The target is the bacterial large ribosomal subunit protein uL18, with this sequence: MITKPDKNKTRQKRHQRVRNKISGTAECPRLNVFRSNTNIYAQLIDDVAGVTLVSASSNEKDFKAGTKTEQATEVGKLVAERAVAAGHKKVVFDRGGYIYHGRVKALAEAARENGLEF

The starting design is a helical minibinder of 84 residues: SKEEIDKLFKRFDKELRRVGKKVSKEEIRMFYFVMNEMRSFLKNGKPMSRDELRALMRDIKKEFKNKDLRRLFRRAEKLLEEFR

Structure prediction before any mutation:
């Protein structure tokens, strides 16, 4: 039963062409998410200009206590509110190598609920 | 200048691609996440403050396992501290 060897998982990495796939612009910035073991971070990026337009994270001073999923929801809300205040609405969500589930999903859904379209 | 900052980050990108043959996709993504924030800070002083960027770097540094990537990350930390 335990097969392994086909190593499809390794091959499936298709090596990481993943990084240059989705690109943000000023008109449609890239919403990027990162999870550390302790925090979750979001940034909205204009890849053409090479700048980060807004960001939010659970590592900010005085960030509200909560479960990891609750913090992800709050980060999604914050990044969306900041993005809207900066004049952004349409974005492209960069899932990268993350599965759309758990904290990543919570962040993304909160961002949609708070004004970002993707 | 912003042009020199772009050139500097092109060098980081080149070195990361060389090291990236030996590192996980997640470590590469973590490194680029920090580079995105640092590049913007050096160009515009935002969205993160210097202290916020330090905190991000402290948190993410704990996640790196590859020695060459850690060395490159320490170079980025030094750049942040030397920038005026």
């Amino acid at each position: 039963m335990i097969t392994k060897p086909d190593k499809n998982k390794t091959r499936q990495k298709r090596h990481q062409r993943v990084r240059n796939k989705i690109s943000g612009t000023a008109e449609c910035p890239r919403l990027n998410v990162f999870r550390s073991n302790t925090n979750i971070y979001a940034q909205l990026i204009d890849d053409v200009a090479g700048v980060t337009l807004v960001s939010a994270s659970s590592n900010e001073k005085d960030f509200k206590a909560g479960t990891k999923t609750e913090q992800a929801t709050e980060v999604g809300k914050l990044v969306a509110e900041r993005a809207v205040a900066a004049g952004h609405k349409k974005v492209v969500f960069d899932r990268g190598g993350y599965i759309y589930h758990g904290r990543v999903k919570a962040l993304a859904e909160a961002a949609r609920e708070n004004g970002l379209e993707f | 200048s912003k042009e020199e900052i772009d050139k500097l980050f092109k060098r980081f990108d080149k070195e990361l691609r060389r090291v990236g043959k030996k590192v996980s996709k997640e470590e590469i993504r973590m490194f680029y996440f920090v580079m995105n924030e640092m590049r913007s800070f050096l160009k515009n002083g935002k969205p993160m403050s210097r202290d916020e960027l330090r905190a991000l770097m402290r948190d993410i540094k704990k996640e790196f396992k590859n020695k060459d990537l850690r060395r490159l990350f320490r170079r980025a930390e030094k750049l942040l501290e030397e920038f005026r």

All structures and outcomes here are computed predictions, and none has been checked by experiment.

The binder lays its second and third helices against the target's strands and neighboring loops. From helix 2, F33 rests on target N32, V33, F34, Y41, A42 and Q43, while M30 also touches target F34. Further along, binder N36, E37, R39, S40 and K43 meet target Q43, I45 and the stretch from A49 to T52, and P47, in the following loop, lies on target T52 and V54. From helix 3, L56 and I60 cover target Y41 and F34, while D59 and E63 hydrogen bond to the target loop running from S36 to N39.

What happens if we make E26W/D59Y/E63M in the binder? The variant is predicted to be very harmful. In helix 3, D59 had hydrogen bonds to target S36, T38, N39 and Y41, and E63 to target N37, whereas E26 in helix 2 had no steady partner. Losing those bonds is a plausible cause, but the variant cannot be placed reliably on the target, so its new contacts are unknown.

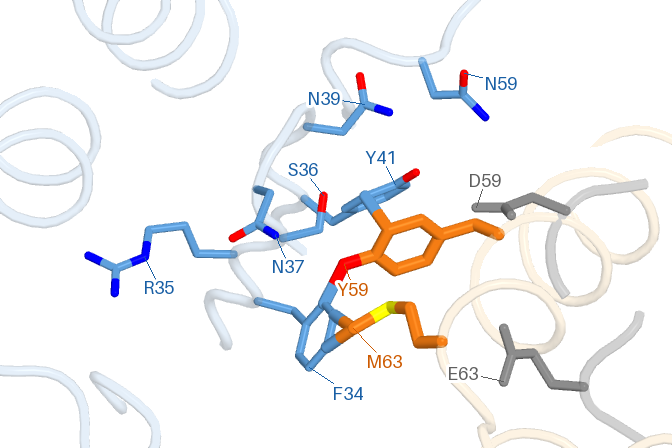
D59Y and E63M are shown with old side chains in gray, new ones in orange, and target residues including S36, N37, N39 and Y41 in blue. The close-ups each come from a single predicted structure, whose polar contacts are dashed; a bond that most other predictions lack is treated as absent in the text.

How does the starting design take K25T/K46Y? The pair is predicted to be harmless but brings no gain, so it is not kept. T25 in helix 2 grazes target R14 and V18, where the lysine made no lasting contact, and loop position 46 gives up a faint touch on target T52. Both lysines appear peripheral.

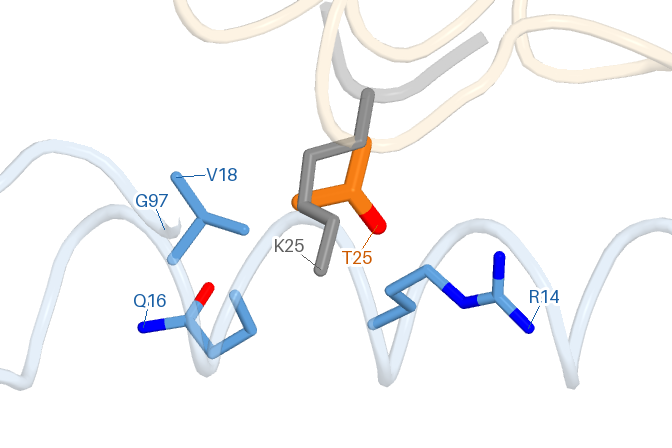
K25T is shown with target R14, Q16, V18 and G97.

What about two serines, P47S/D59S? This is predicted to be strongly harmful. S47 keeps target T52 and trades contact with V54 for a hydrogen bond to S55. Binder S59 loses all the aspartate's hydrogen bonds and only brushes target Y41 and N59. Serine is probably too short to replace that carboxylate, though losing the rigid proline may also count.

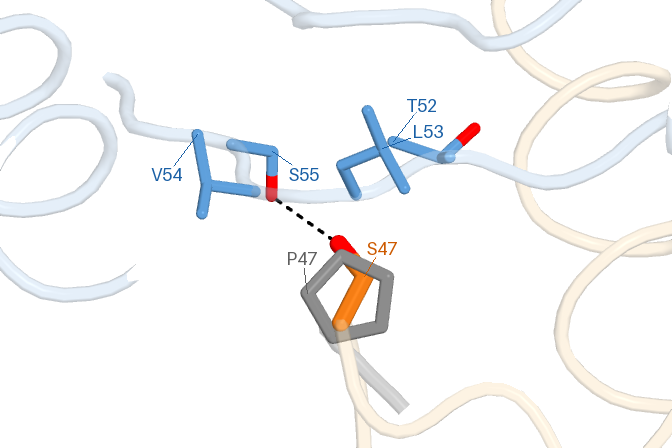
P47S appears beside target T52, L53, V54 and S55.

Where does K25A/E26M/E37R leave us? About level: it is predicted to be harmless, and the start remains the running best. Along helix 2, A25 skims target V18, M26 gains packing on target G97 and Y98, and R37 keeps the glutamate's partners, target Q43 and T52. The binder shifts, however, and its N36 loses hydrogen bonds to those same partners, so gains and losses may cancel.

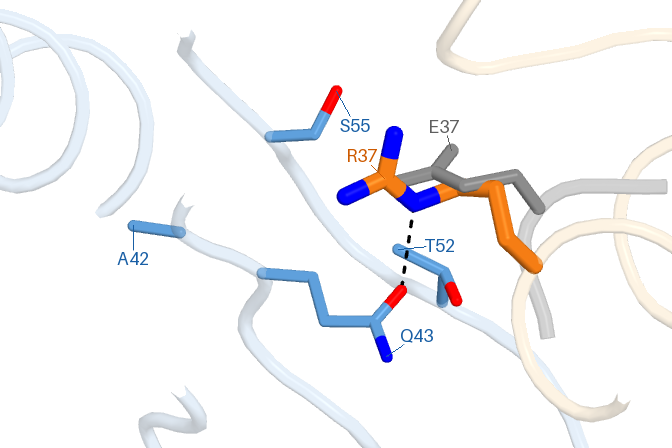
E37R is drawn with target A42, Q43, T52 and S55.

What would you expect from R29Y/E37A? It is predicted to be helpful, and both mutations are carried forward in the new running best. Y29 extends the arginine's contact with target G96 to G97, and glycines leave backbone exposed for a flat ring to lie on. A37 gives up the glutamate's side-chain contacts but bonds to target Q43 through its backbone, perhaps because a small residue lets the helix sit close. This variant alone cannot divide the credit.

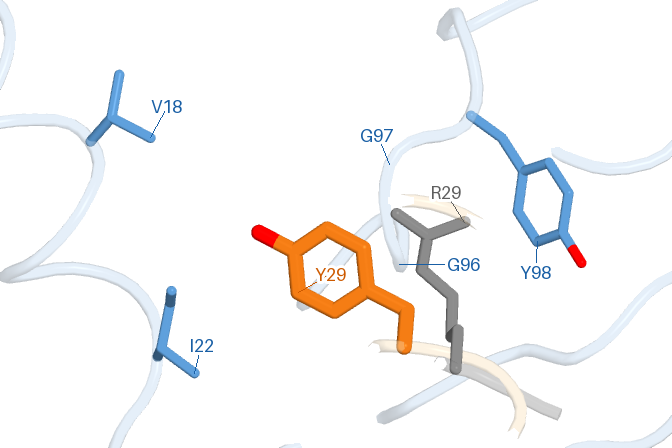
R29Y is shown with target V18, I22, G96, G97 and Y98.

On this new background, what does M30F/N36T/A55H do? The prediction is harmless, with no advantage, and the running best stays. F30 adds target Y98 to the methionine's contact with F34, and H55 in helix 3 settles against target N59. T36 still touches target I45 but loses the backbone bond to T52 as the binder shifts, which may offset the added packing.

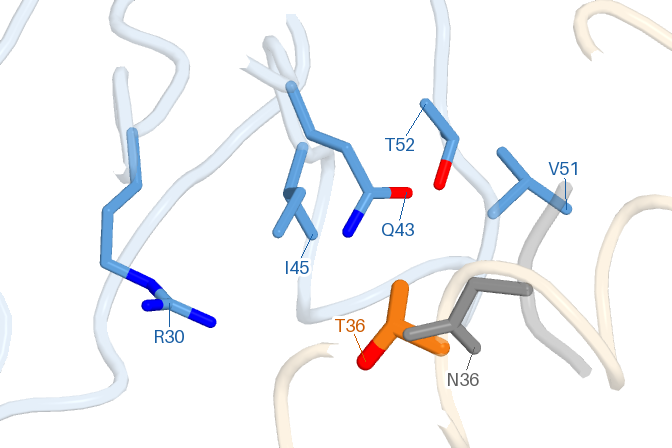
N36T appears with target R30, Q43, I45, V51 and T52.

And if we try Y29R/K61E? It is predicted to be harmless, leaving the running best in place. The restored arginine lies on target G96 and G97 as the tyrosine did, and position 61 in helix 3 has no steady contact either way. This hints that A37 mattered more than Y29 in the earlier gain, although K61E clouds the comparison.

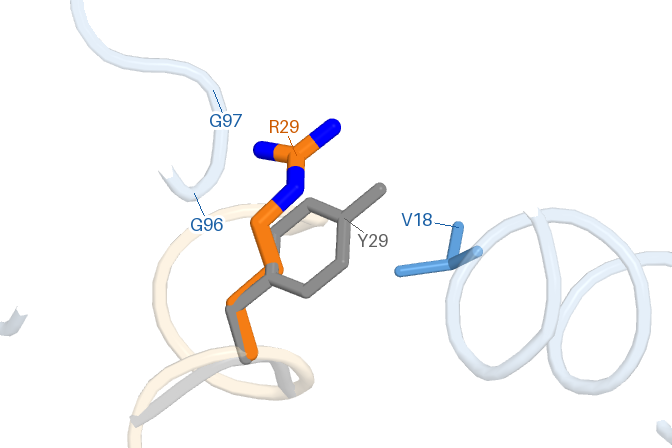
Y29R is shown near target V18, G96 and G97, with the old binder laid onto the new pose.

How does K43L/E52K fare? This pair is predicted to be harmful and is dropped. In helix 3, K52 removes a negative charge near target E60 and bonds to the backbone of target N59, which looks favorable. But binder K43 donated hydrogen bonds to the backbone of target A49 and G50, which a leucine side chain cannot do, and L43 merely grazes target V51. That loss is the likelier cause.

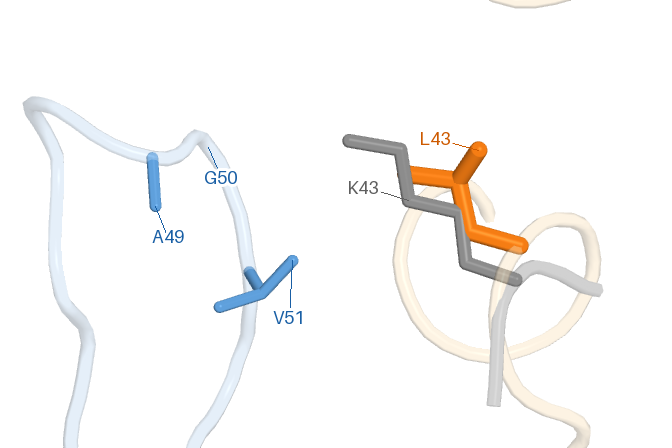
K43L is drawn beside target A49, G50 and V51.

What follows from F33V/K46E? The variant is predicted to be harmful. Loop position 46 brushes target T52 before and after. V33 retains the backbone bond to target Q43, but of the phenylalanine's broad footprint on the strands, only packing on target F34 survives. Valine seems too small to cover this surface.

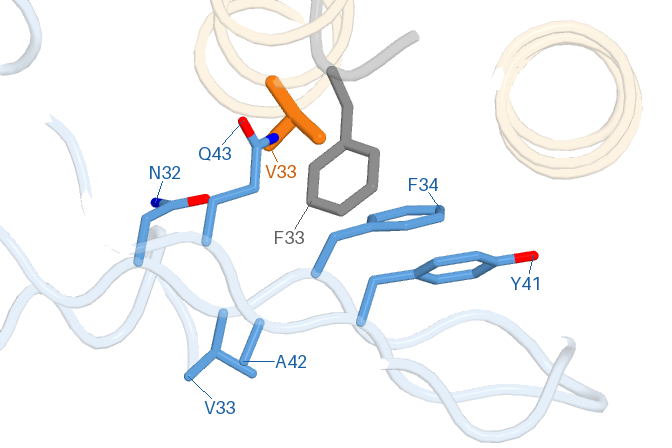
F33V is shown with target N32, V33, F34, Y41, A42 and Q43.

What do you make of Y29R/P47G? It comes out as harmless in the prediction, with no improvement to keep. R29 again covers target G96 and G97. G47 loses most of the proline's packing on target T52, V54 and S55, while binder K46 and M48 pick up target V51 and Q43, possibly compensating. If the proline is dispensable, D59S becomes the stronger suspect in the earlier serine pair.

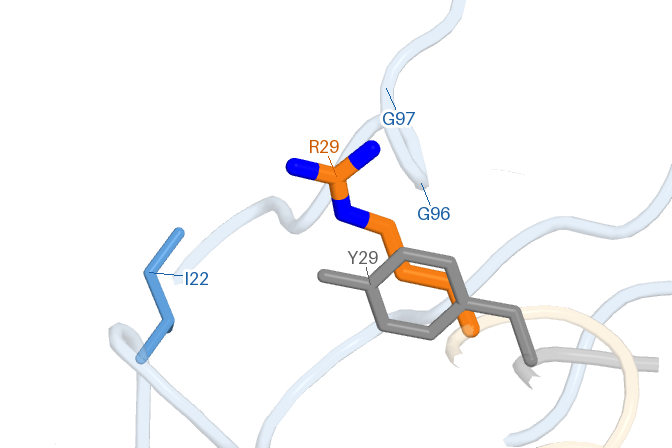
Y29R appears with target I22, G96 and G97.

Suppose we make S40K/P47V/L56K: what then? The result is predicted to be severely harmful, and the binder sits in a different pose. S40 had nestled against target V51 and T52, bonding to the latter's backbone, but neither K40 nor V47 holds a steady contact. K56 leaves the rings of target F34 and Y41 for hydrogen bonds to target S57 and N59. Long, charged side chains probably suit neither the snug site nor the aromatic one.

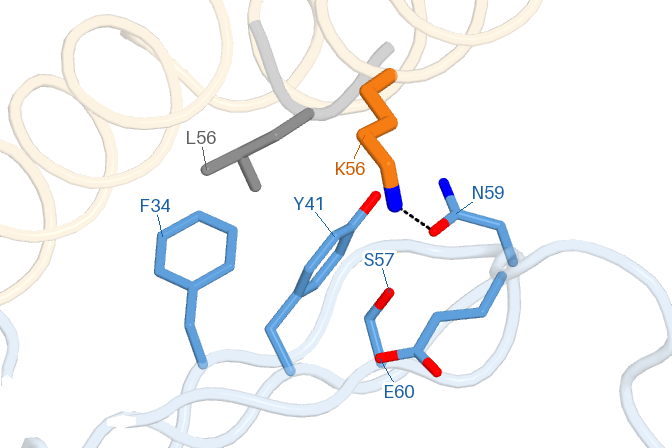
L56K is drawn with target F34, Y41, S57, N59 and E60.

How about M30Y/S40N/D59S? This is predicted to be very harmful. Y30 keeps target F34 and adds Y98, and N40 keeps the serine's contacts with an extra bond to target T52. S59, though, only packs on target F34, abandoning the hydrogen bonds to S36, N39 and Y41. Every variant that removes binder D59 has fared badly, which implicates that network without isolating it.

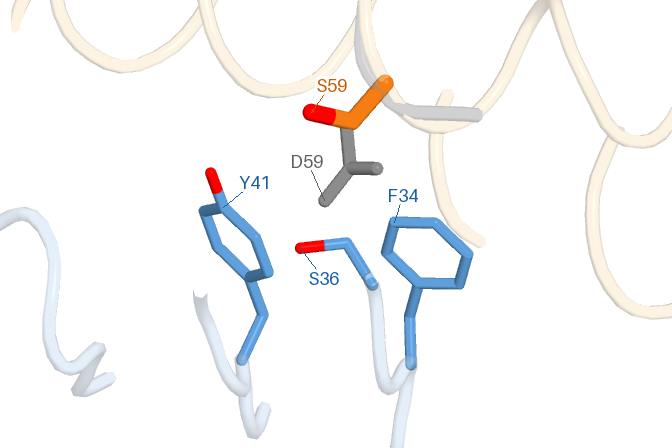
D59S is shown with target F34, S36 and Y41, the old binder overlaid on the new pose.

What is the effect of F33L/R39E/S40P? It is predicted to be highly harmful. The binder shifts, with L33 reaching only target F34 and Q43, E39 slipping almost off target G50, and P40 lacking the serine's bond to the backbone of target T52. Proline may also distort helix 2, so several causes are possible.

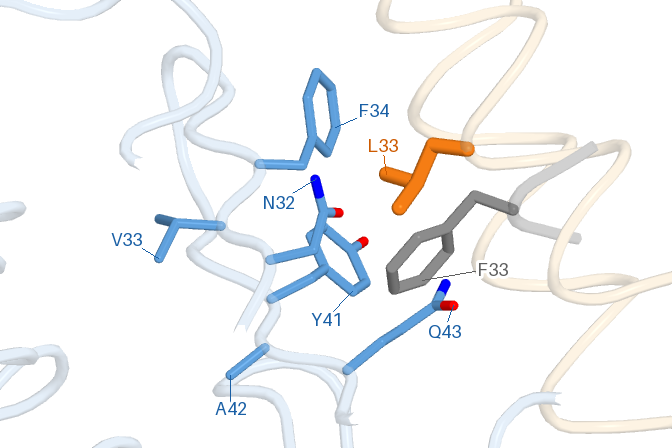
F33L appears among target N32, V33, F34, Y41, A42 and Q43.

Which way does F33E/P47K/E63D go? The prediction is strongly harmful. E33 forms a salt bridge with target R30 but retains only target F34 from the ring's contacts. In the shifted pose, K47 lies on target T52 and L53, leaving V54 and S55, and D63 trades target F34 for S36 and hydrogen bonds to N37. New polar contacts apparently cannot repay the lost aromatic packing.

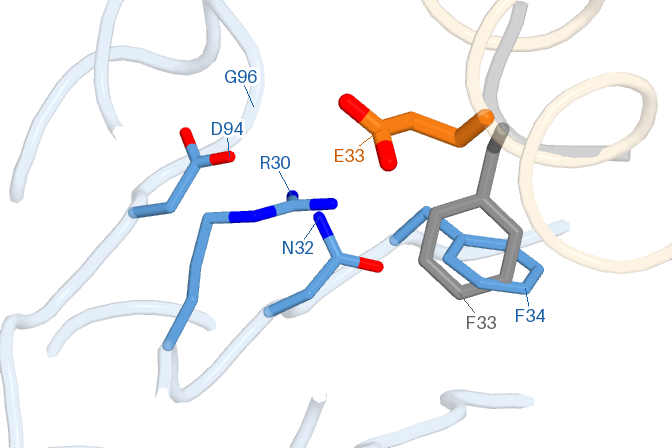
F33E is drawn with target R30, N32, F34, D94 and G96, the old binder laid onto the new pose.

What would F33W/A37L/N44E bring? It is predicted to be very harmful. W33 preserves much of the phenylalanine's packing and bonds to target N32, L37 leans on target Q43 and T52, and E44 in helix 2 firms up a light touch on target V51. These contacts hardly explain the result. Added bulk may displace the helix, since the pose shifts and binder N36 loses target I45 and T52.

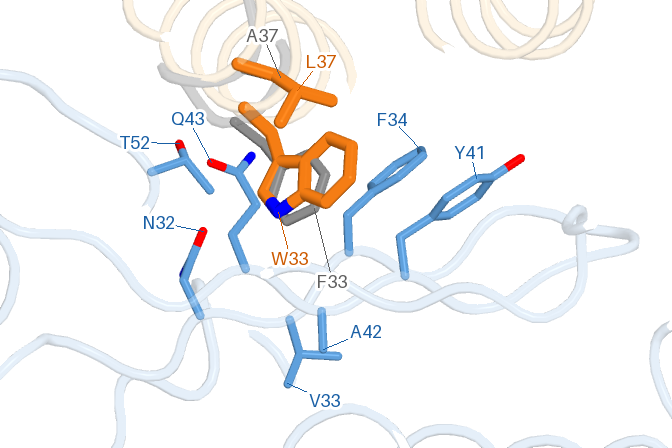
F33W and A37L are shown with target residues including N32, F34, Y41, Q43 and T52.

How does F33H/A37R compare with the running best? The pair is predicted to be severely harmful. H33 hydrogen bonds to target N32 and Q43 but no longer packs on V33 or A42. R37 exchanges the alanine's backbone bond to target Q43 for bonds to target A42 and S55, while binder L56 loses target F34. Extra hydrogen bonds again seem a poor substitute for a close nonpolar fit.

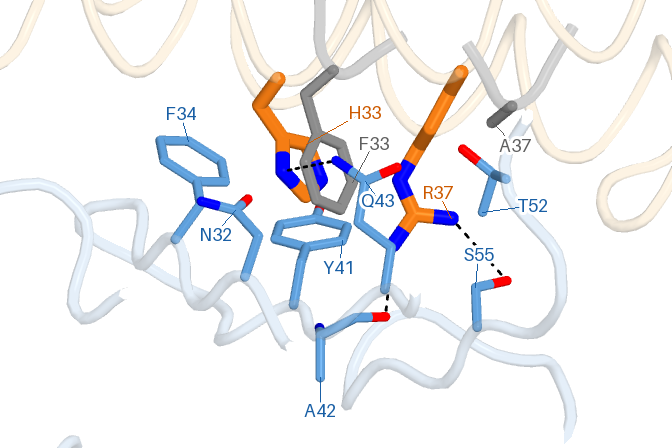
F33H and A37R appear with target residues including N32, F34, A42, Q43 and S55.

What comes of E26M/N36A/M48F? It is predicted to be helpful and becomes the running best. M26 packs on target G97 and Y98, where glutamate scarcely reached G97. A36 keeps both the contact with target I45 and the backbone bond to T52. In the loop, F48 rests on target Q43 and S55, where methionine only skimmed S55. Added nonpolar packing is a reasonable explanation, but no mutation is isolated, and E26M appeared earlier in a variant with no net gain.

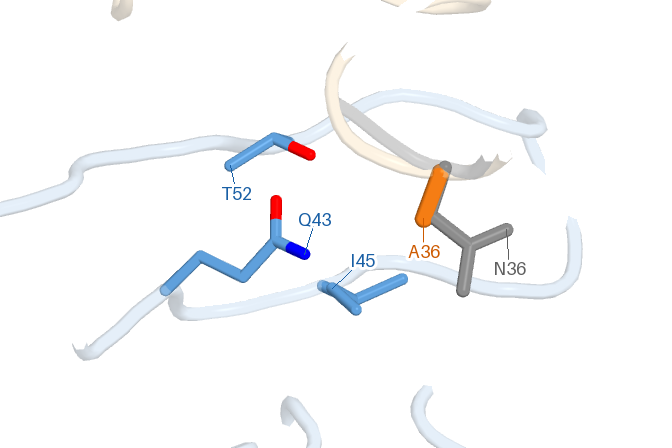
N36A is shown with target Q43, I45 and T52, the old binder overlaid on the new pose.

That variant is the best overall. It carries E26M/R29Y/N36A/E37A/M48F, is predicted to improve on the start, and has a confidently modelled interface: SKEEIDKLFKRFDKELRRVGKKVSKMEIYMFYFVMAAMRSFLKNGKPFSRDELRALMRDIKKEFKNKDLRRLFRRAEKLLEEFR

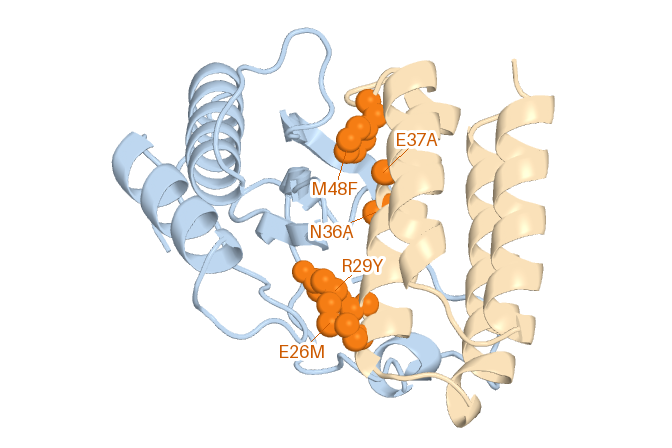
The whole final complex is shown with the target in pale blue, the binder in pale orange, and side chains that differ from the start as orange spheres.

So what does this target want from a binder? The predictions favor phenylalanine at binder position 33, spread across the target strands around F34, Y41 and Q43, and aspartate at 59, hydrogen bonded to target S36, N39 and Y41. Every variant replacing either does worse, though always alongside other mutations. Around them, binder M30, L56 and I60 give target F34 a nonpolar cover.

Along helix 2, the predictions favor small residues, alanine at 36 and 37 and serine at 40, with lysine at 43 to reach the target backbone at A49. They also favor nonpolar packing on the flanks, with binder M26 on target G97 and Y98 and binder F48 on target Q43 and S55. Binder Y29 ends up on the target loop around G96, with hydrogen bonds to target N32, V33 and D94, although arginine does about as well on the earlier background. Binder positions 25, 46 and 61 appear tolerant. The changes to avoid are replacing F33 or D59, removing the hydrogen bond donor at 43, putting bulk or proline at 40, crowding 37 and placing a charge at 56, even when the variant offers new hydrogen bonds in return.